The target is a single-stranded DNA-binding protein from an Acidimicrobiales bacterium.

Target sequence: MNVVVLHGTLSSDAVTRALPSGDRLVQLELTIREAGSPTASVPLAWIGAPARATSWLAGTELVVRGRVQRRFFRVSGTTSSRTEVVVEAAVPARQRARASALVRAASVVLADGSETDALEVR

Starting nanobody, numbered sequentially along the chain: DVQLQESGGGSVQAGGSLTLSCTASGLFVSTLSMGWYRQAPGKERELIATINRRGLTDYKDSVQGRFIITRDNTGDNTKSTVTLQMNRLKPEDTAVYYCNTVDPRTDTETWGQGTRVTVSS

In silico complex, binder last:
């Protein structure tokens, strides 16, 4: 089971990239601040993101569900890695009903050991 | 309401150039990301270029270096013109080209009607 739920604020505008397939990739930088803890910065990658995500601005507060992934790649003959969250669903936190549904879907996955209906939540 | 109007399609020989234009109008339209898509006959619509409100661009690999997306916004944020300069065109660039945007406040997605580009051998 690989499930992550994050609540934070974008530190930069959404960045949209076209994949070789023609699918949309949206890249986000999510800042998480909790009292008594260091600020965390979490890079997010959303393959097949809905069009609404392409216009999210710095300062947008999000609730995100996804999975942690470490990618390995070569740069000038050197192996490097990047740890990121692969987004399965994300919504603005002010959309309270949708944010609550997103969190409940993560709980159902853990309880059943099976995936939630990602189309409804995404 | 955001409204989009595309123009600039037509026929050209391989190696030629065309410029597509997409005029977006509406409240705060200049803050929205804009995208160009294309759909070749019998194929799925594919994203080929994007530009955000700050002018940051991205391109599908197959058009990188040949296509240039630019944007010009009015100072009151009610109009944005996005231009796709297409150079060194190839027959495989033949498609209907669409511009697209979405208002993230309303989740309203807007598509143009499309403009046809034909590239002859």
């Amino acid at each position: 089971m690989n499930v992550v739920v994050l609540h934070g604020t974008l530190s930069s505008d959404a960045v949209t990239r076209a994949l070789p397939s023609g699918d949309r990739l949206v890249q986000l930088e999510l800042t998480i601040r909790e009292a008594g803890s260091p600020t965390a910065s979490v890079p997010l990658a959303w393959i097949g993101a809905p069009a609404r995500a392409t216009s999210w601005l710095a300062g947008t507060e999000l609730v995100v569900r996804g999975r942690v992934q470490r990618r390995f790649f070569r740069v000038s003959g050197t192996t490097s890695s990047r740890t990121e969250v692969v987004v399965e669903a994300a919504v603005p936190a002010r959309q309270r009903a949708r944010a609550s549904a997103l969190v409940r879907a993560a709980s159902v996955v853990l309880a059943d050991g099976s995936e939630t209906d990602a189309l409804e939540v995404r | 309401d955001v409204q989009l109007q595309e123009s600039g399609g037509g026929s050209v020989q391989a190696g030629g150039s065309l410029t597509l234009s997409c005029t977006a109008s509406g409240l705060f339209v200049s803050t929205l990301s804009m995208g160009w898509y294309r759909q070749a006959p019998g194929k799925e619509r594919e994203l080929i270029a994007t530009i955000n409100r700050r002018g940051l661009t991205d391109y599908k690999d197959s058009v990188q270096g040949r296509f240039i997306i630019t944007r010009d916004n009015t100072g009151d944020n009610t109009k944005s013109t996005v231009t796709l300069q297409m150079n060194r065109l190839k027959p495989e660039d033949t498609a209907v080209y669409y511009c697209n945007t979405v208002d993230p406040r309303t989740d309203t997605e807007t598509w143009g009607q499309g403009t046809r580009v034909t590239v002859s051998s």

All structures and changes in binding described here come from computation, and none has been measured.

The first mutant carries V102->F in the nanobody's CDR3 and is predicted to bind much more tightly. With valine, the nanobody cannot be placed reliably on the target. With phenylalanine it can, and the ring lies against A51, R52 and S55 of a target helix. A broad nonpolar side chain probably covers this surface better than a short, branched one. This mutant becomes the working design.

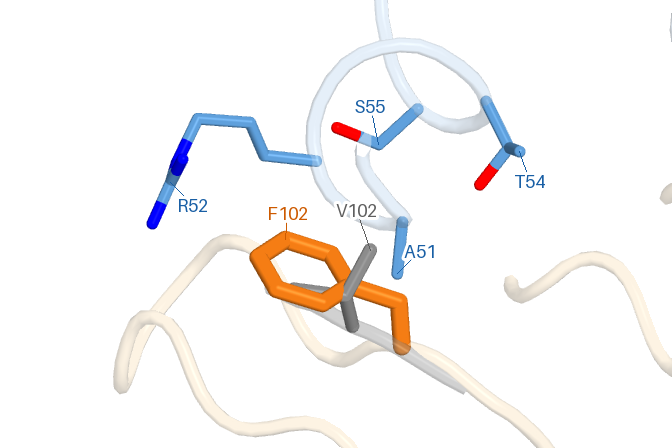
V102->F near target A51, R52, T54 and S55, with the old side chain in gray, the new one in orange and target residues in blue. Dashes in these pictures mark polar contacts in a single prediction; the discussion ignores those that don't recur across predictions.

Next comes P104->M, also in CDR3, and predicted binding is much weaker. The proline rests against target S55, whereas the methionine mutant has no dependable binding position. Proline restricts the backbone, so it may hold the loop in a shape that suits the helix.

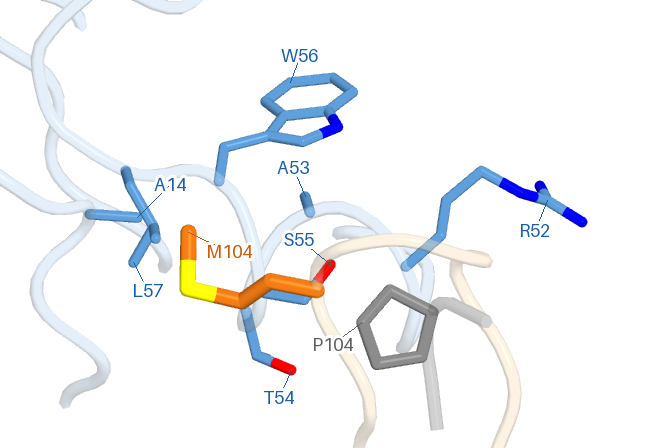
P104->M laid onto the working design's pose, with target A14 and R52 through L57.

With Y59->W in CDR2, the nanobody is predicted to bind much more weakly. The tyrosine only grazes target A18, yet tryptophan leaves the placement of the whole nanobody uncertain. So slight a contact does not explain the result.

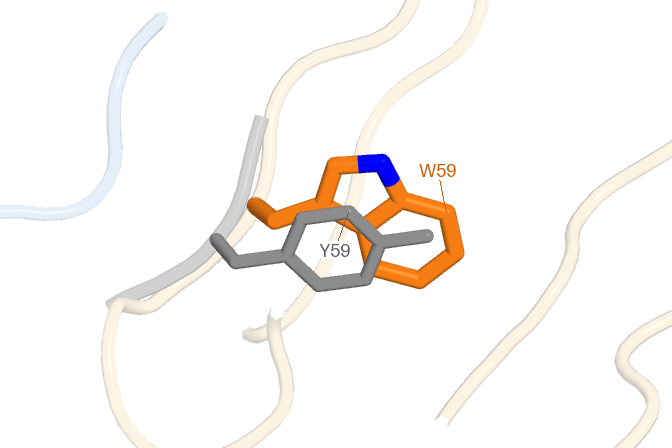
Y59->W, with no target residue near enough to be drawn.

The replacement F102->I gives a mutant predicted to bind much more weakly. The ring's contacts with target A51, R52 and S55 give way to an unresolved interface. Isoleucine is hydrophobic but, like the original valine, branches close to the backbone, which suggests that shape and reach matter here as well as greasiness.

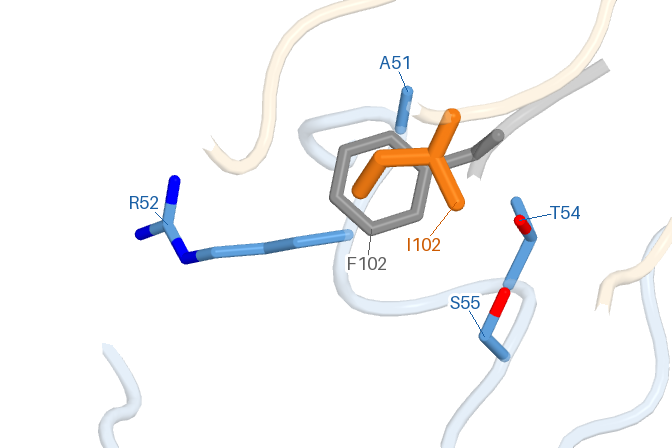
F102->I beside target A51, R52, T54 and S55.

One mutant combines L56->I and D58->P in CDR2 with F102->R and E109->D in CDR3. It is predicted to bind much more weakly and finds no reliable position. In the working design, L56 touches target V15, while D58 lies against target R17, forms a salt bridge with it and hydrogen-bonds to the backbone of target A18. E109 pairs with target R24 and touches target A51. Proline lacks the acidic group of D58, aspartate has less reach than E109, and arginine puts a positive charge where F102 meets target R52. Any of these could contribute, but their effects cannot be separated.

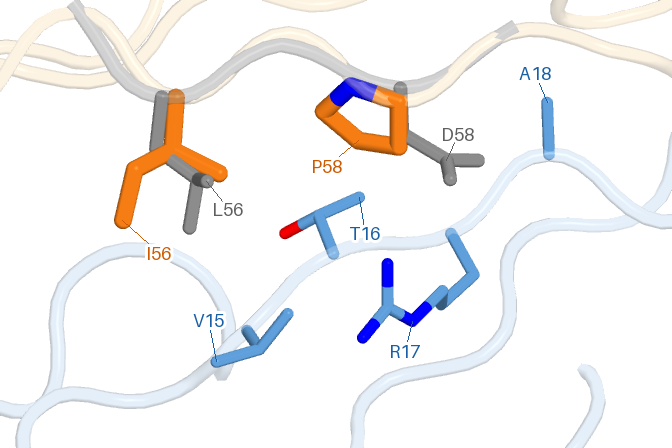
D58->P and L56->I laid onto the working design's pose, near target V15, T16, R17 and A18.

Made alone, L56->Y is predicted to weaken binding greatly. Leucine sits against V15 on a target strand, and the tyrosine mutant cannot be placed with confidence. The larger, stiffer ring may be hard to accommodate there.

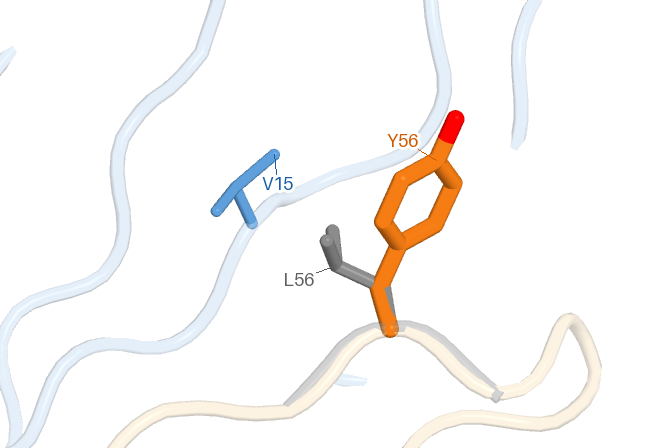
L56->Y laid onto the working design's pose, next to target V15.

For P104->A, the prediction is much weaker binding. The proline's contact with target S55 again gives way to an uncertain complex. Alanine is too small for crowding to be a likely cause, which supports the idea that proline's ring or backbone constraint matters.

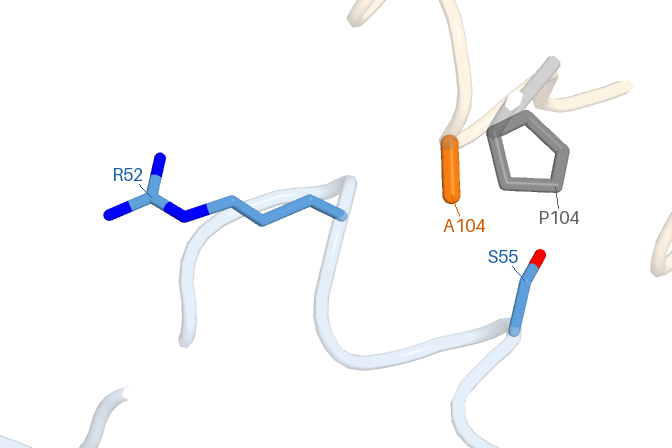
P104->A with target R52 and S55.

Together, S33->D in CDR1, T50->I and L56->Y in CDR2, and D107->S in CDR3 are predicted to make the nanobody bind much more weakly. Beforehand, S33 brushes target T54, T50 and L56 lie against target T16 and V15 respectively, and D107 forms a salt bridge with target R52. Afterward, no arrangement is trustworthy. Serine cannot keep that charge pair, but L56->Y is very unfavorable by itself, so the result says little about the other replacements.

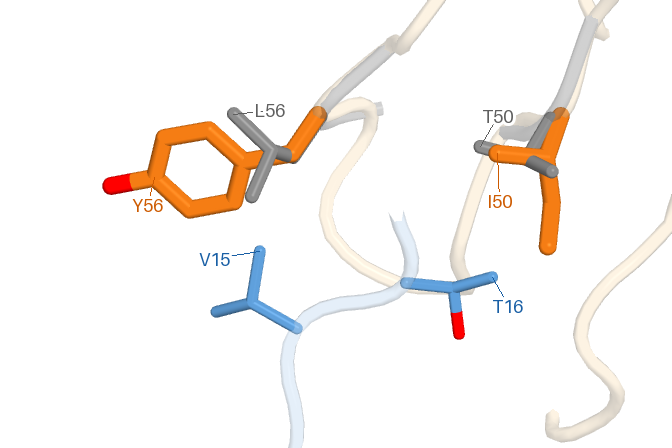
L56->Y and T50->I laid onto the working design's pose, with target V15 and T16.

A CDR3 mutant with N100->D, F102->Y, D107->N and E109->Y is predicted to bind much more weakly, and its position on the target is unresolved. N100 has no consistent target contact to lose. The other replacements add a hydroxyl to the ring that meets the target helix and remove the charges that pair with target R52 and R24. Losing those salt bridges is a plausible cause, though no replacement is isolated.

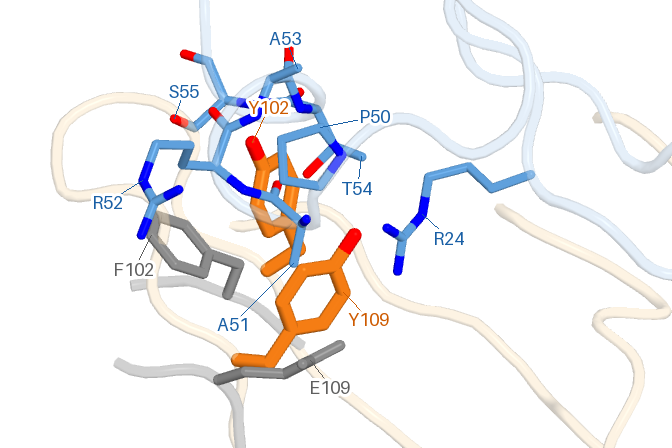
F102->Y and E109->Y laid onto the working design's pose, with target R24 and P50 through S55.

P104->Y yields a mutant predicted to bind much more weakly. Where proline touches target S55, tyrosine leaves no dependable interface. Small, flexible and aromatic side chains all fare similarly here, pointing to a need for proline itself.

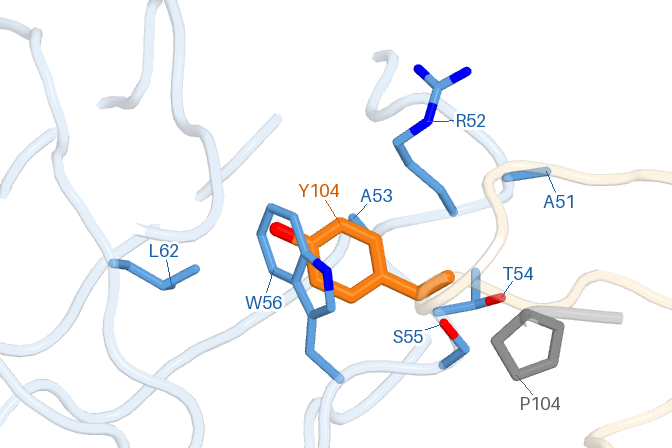
P104->Y laid onto the working design's pose, with target A51 through W56 and L62.

Back in CDR1, S33->P is predicted to tighten binding. Serine only skims T54 of the target helix, while proline settles against it, although the nanobody's F102 loses its contact with target S55. The compact ring may offer a better nonpolar surface to the threonine and may also steady the loop. The working design now includes P33.

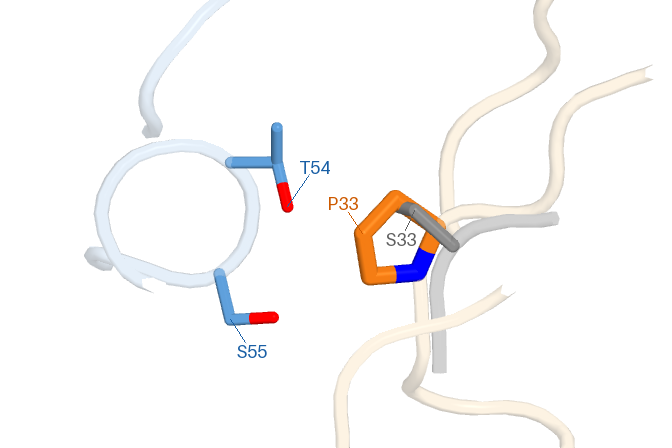
S33->P beside target T54 and S55.

L56->G leaves predicted binding about the same. Leucine's contact with target V15 disappears, and glycine makes no lasting contact in its place. That contact therefore seems dispensable, and the earlier tyrosine result more likely reflects added bulk. The working design keeps leucine.

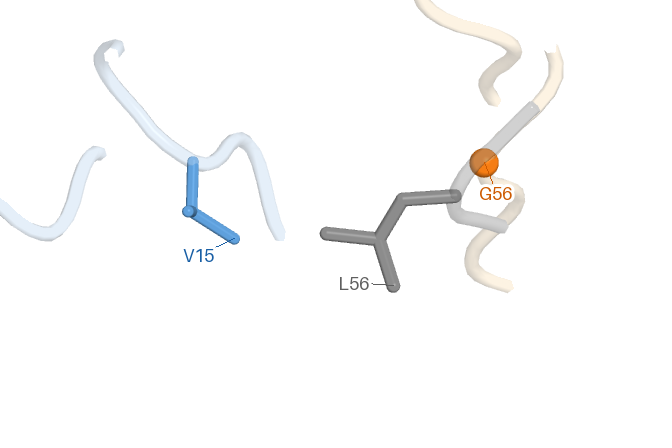
L56->G next to target V15.

The CDR2 mutant R54->N is predicted to bind much more weakly. Arginine forms a salt bridge with D13 in a target loop, which the shorter, neutral asparagine only just reaches. The charge pair appears valuable in this setting.

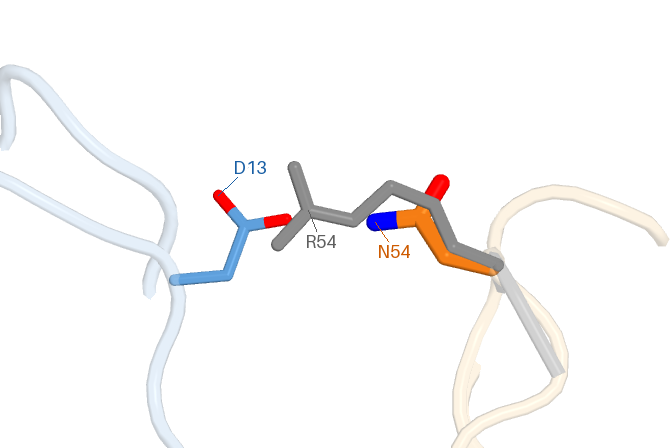
R54->N with target D13.

At the neighboring position, R53->T brings much weaker predicted binding. This arginine also pairs with target D13 and lies against target L57, whereas the threonine mutant cannot be positioned reliably. A short polar side chain presumably replaces neither the charge nor the arginine's nonpolar stem.

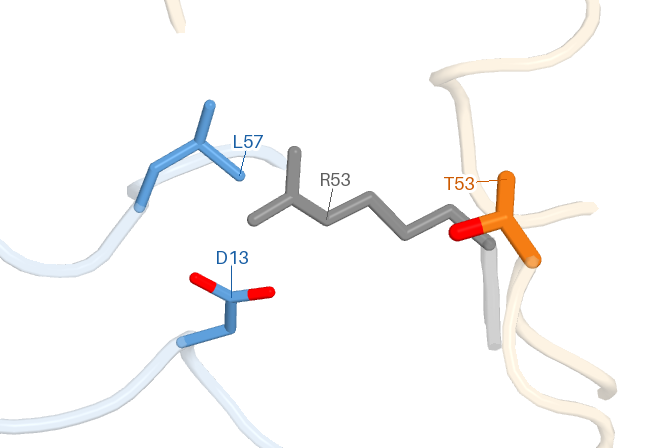
R53->T laid onto the working design's pose, with target D13 and L57.

Combining T50->F, R53->V, R54->N and L56->G in CDR2 gives a mutant predicted to bind more tightly. T50 touches target T16 and hydrogen-bonds to its backbone; phenylalanine gives up that bond but spans target T16 and T54. V53 rests against target D13 and L57, and N54 only brushes D13, so the salt bridges there are gone. G56 has no persistent contact. Meanwhile the nanobody's unchanged N52 gains contacts with target V15 and T16, including a hydrogen bond to the T16 backbone.

The loop seems to exchange charge pairing for a closer fit. No single replacement can take the credit, and R54->N, so costly alone, shows how much an effect can depend on its neighbors. The whole set enters the working design.

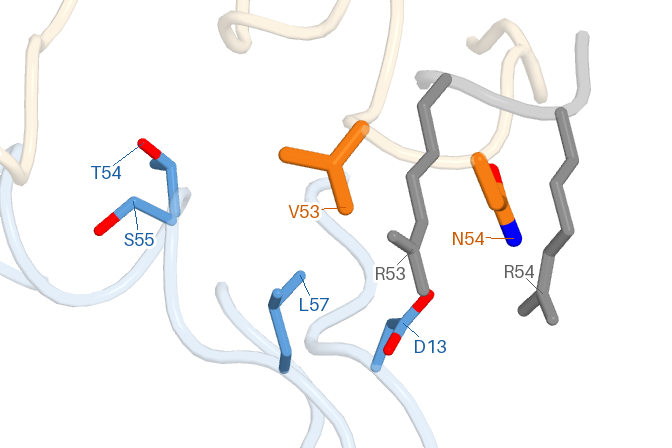
R53->V and R54->N with target D13, T54, S55 and L57.

With D58->E, the nanobody is predicted to bind more weakly. Glutamate still lies against target R17 and keeps the salt bridge, but the hydrogen bond to the backbone of target A18 is lost. The extra methylene probably shifts the carboxylate so that it no longer serves both partners. Aspartate stays.

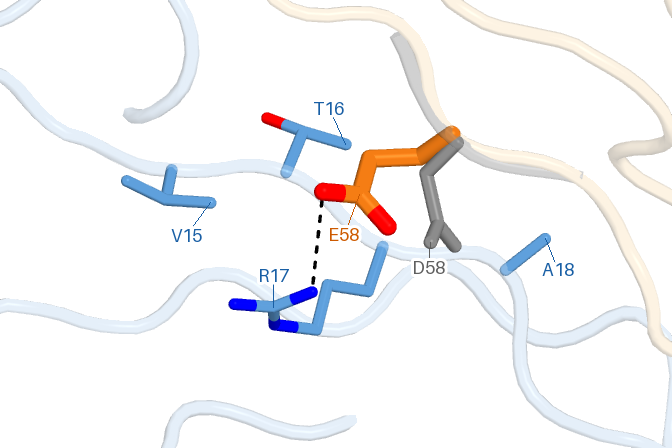
D58->E with target V15, T16, R17 and A18.

The best design overall carries S33->P, T50->F, R53->V, R54->N, L56->G and V102->F. It has a confidently modelled interface and is predicted to bind much more tightly than the starting nanobody.

Final sequence: DVQLQESGGGSVQAGGSLTLSCTASGLFVSTLPMGWYRQAPGKERELIAFINVNGGTDYKDSVQGRFIITRDNTGDNTKSTVTLQMNRLKPEDTAVYYCNTFDPRTDTETWGQGTRVTVSS

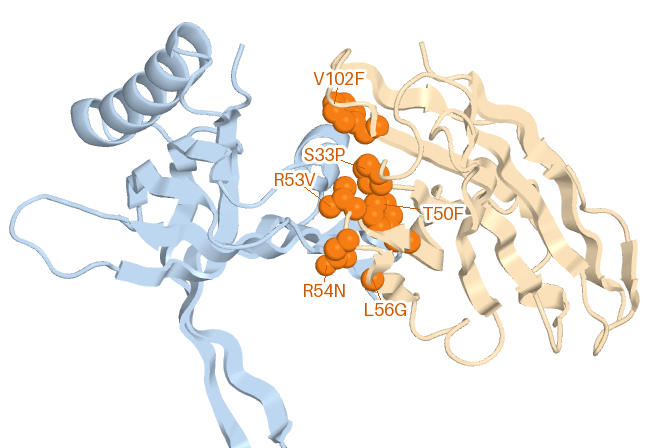
The final complex, with the target in pale blue, the nanobody in pale orange and side chains that differ from the start as orange spheres.

Against the target helix, the predictions favor rings. The nanobody's F102 covers target A51, R52 and S55, P104 meets S55, and P33 meets T54 and S55. Beside them, the nanobody's D107 pairs with target R52 and E109 touches target A51, though neither acid is tested alone.

Along the target strand, the predictions favor a short acid at nanobody position 58, able to reach both target R17 and the A18 backbone. As a set, they also favor F50 across target T16 and T54, V53 against target D13 and L57, and the small N54 and G56, with the nanobody's N52 bonding to the target T16 backbone. Framework residues Y37, E46, L47 and K60 extend the modelled interface over target A18, P20, G22 and R24, but their preferences are untested.

In the nanobody, the predictions argue against valine or isoleucine at 102, replacing P104, tyrosine at 56, tryptophan at 59 and lengthening D58. They also disfavor giving up R53 or R54 in isolation: the salt bridges to target D13 appear expendable only when the surrounding CDR2 residues change as well.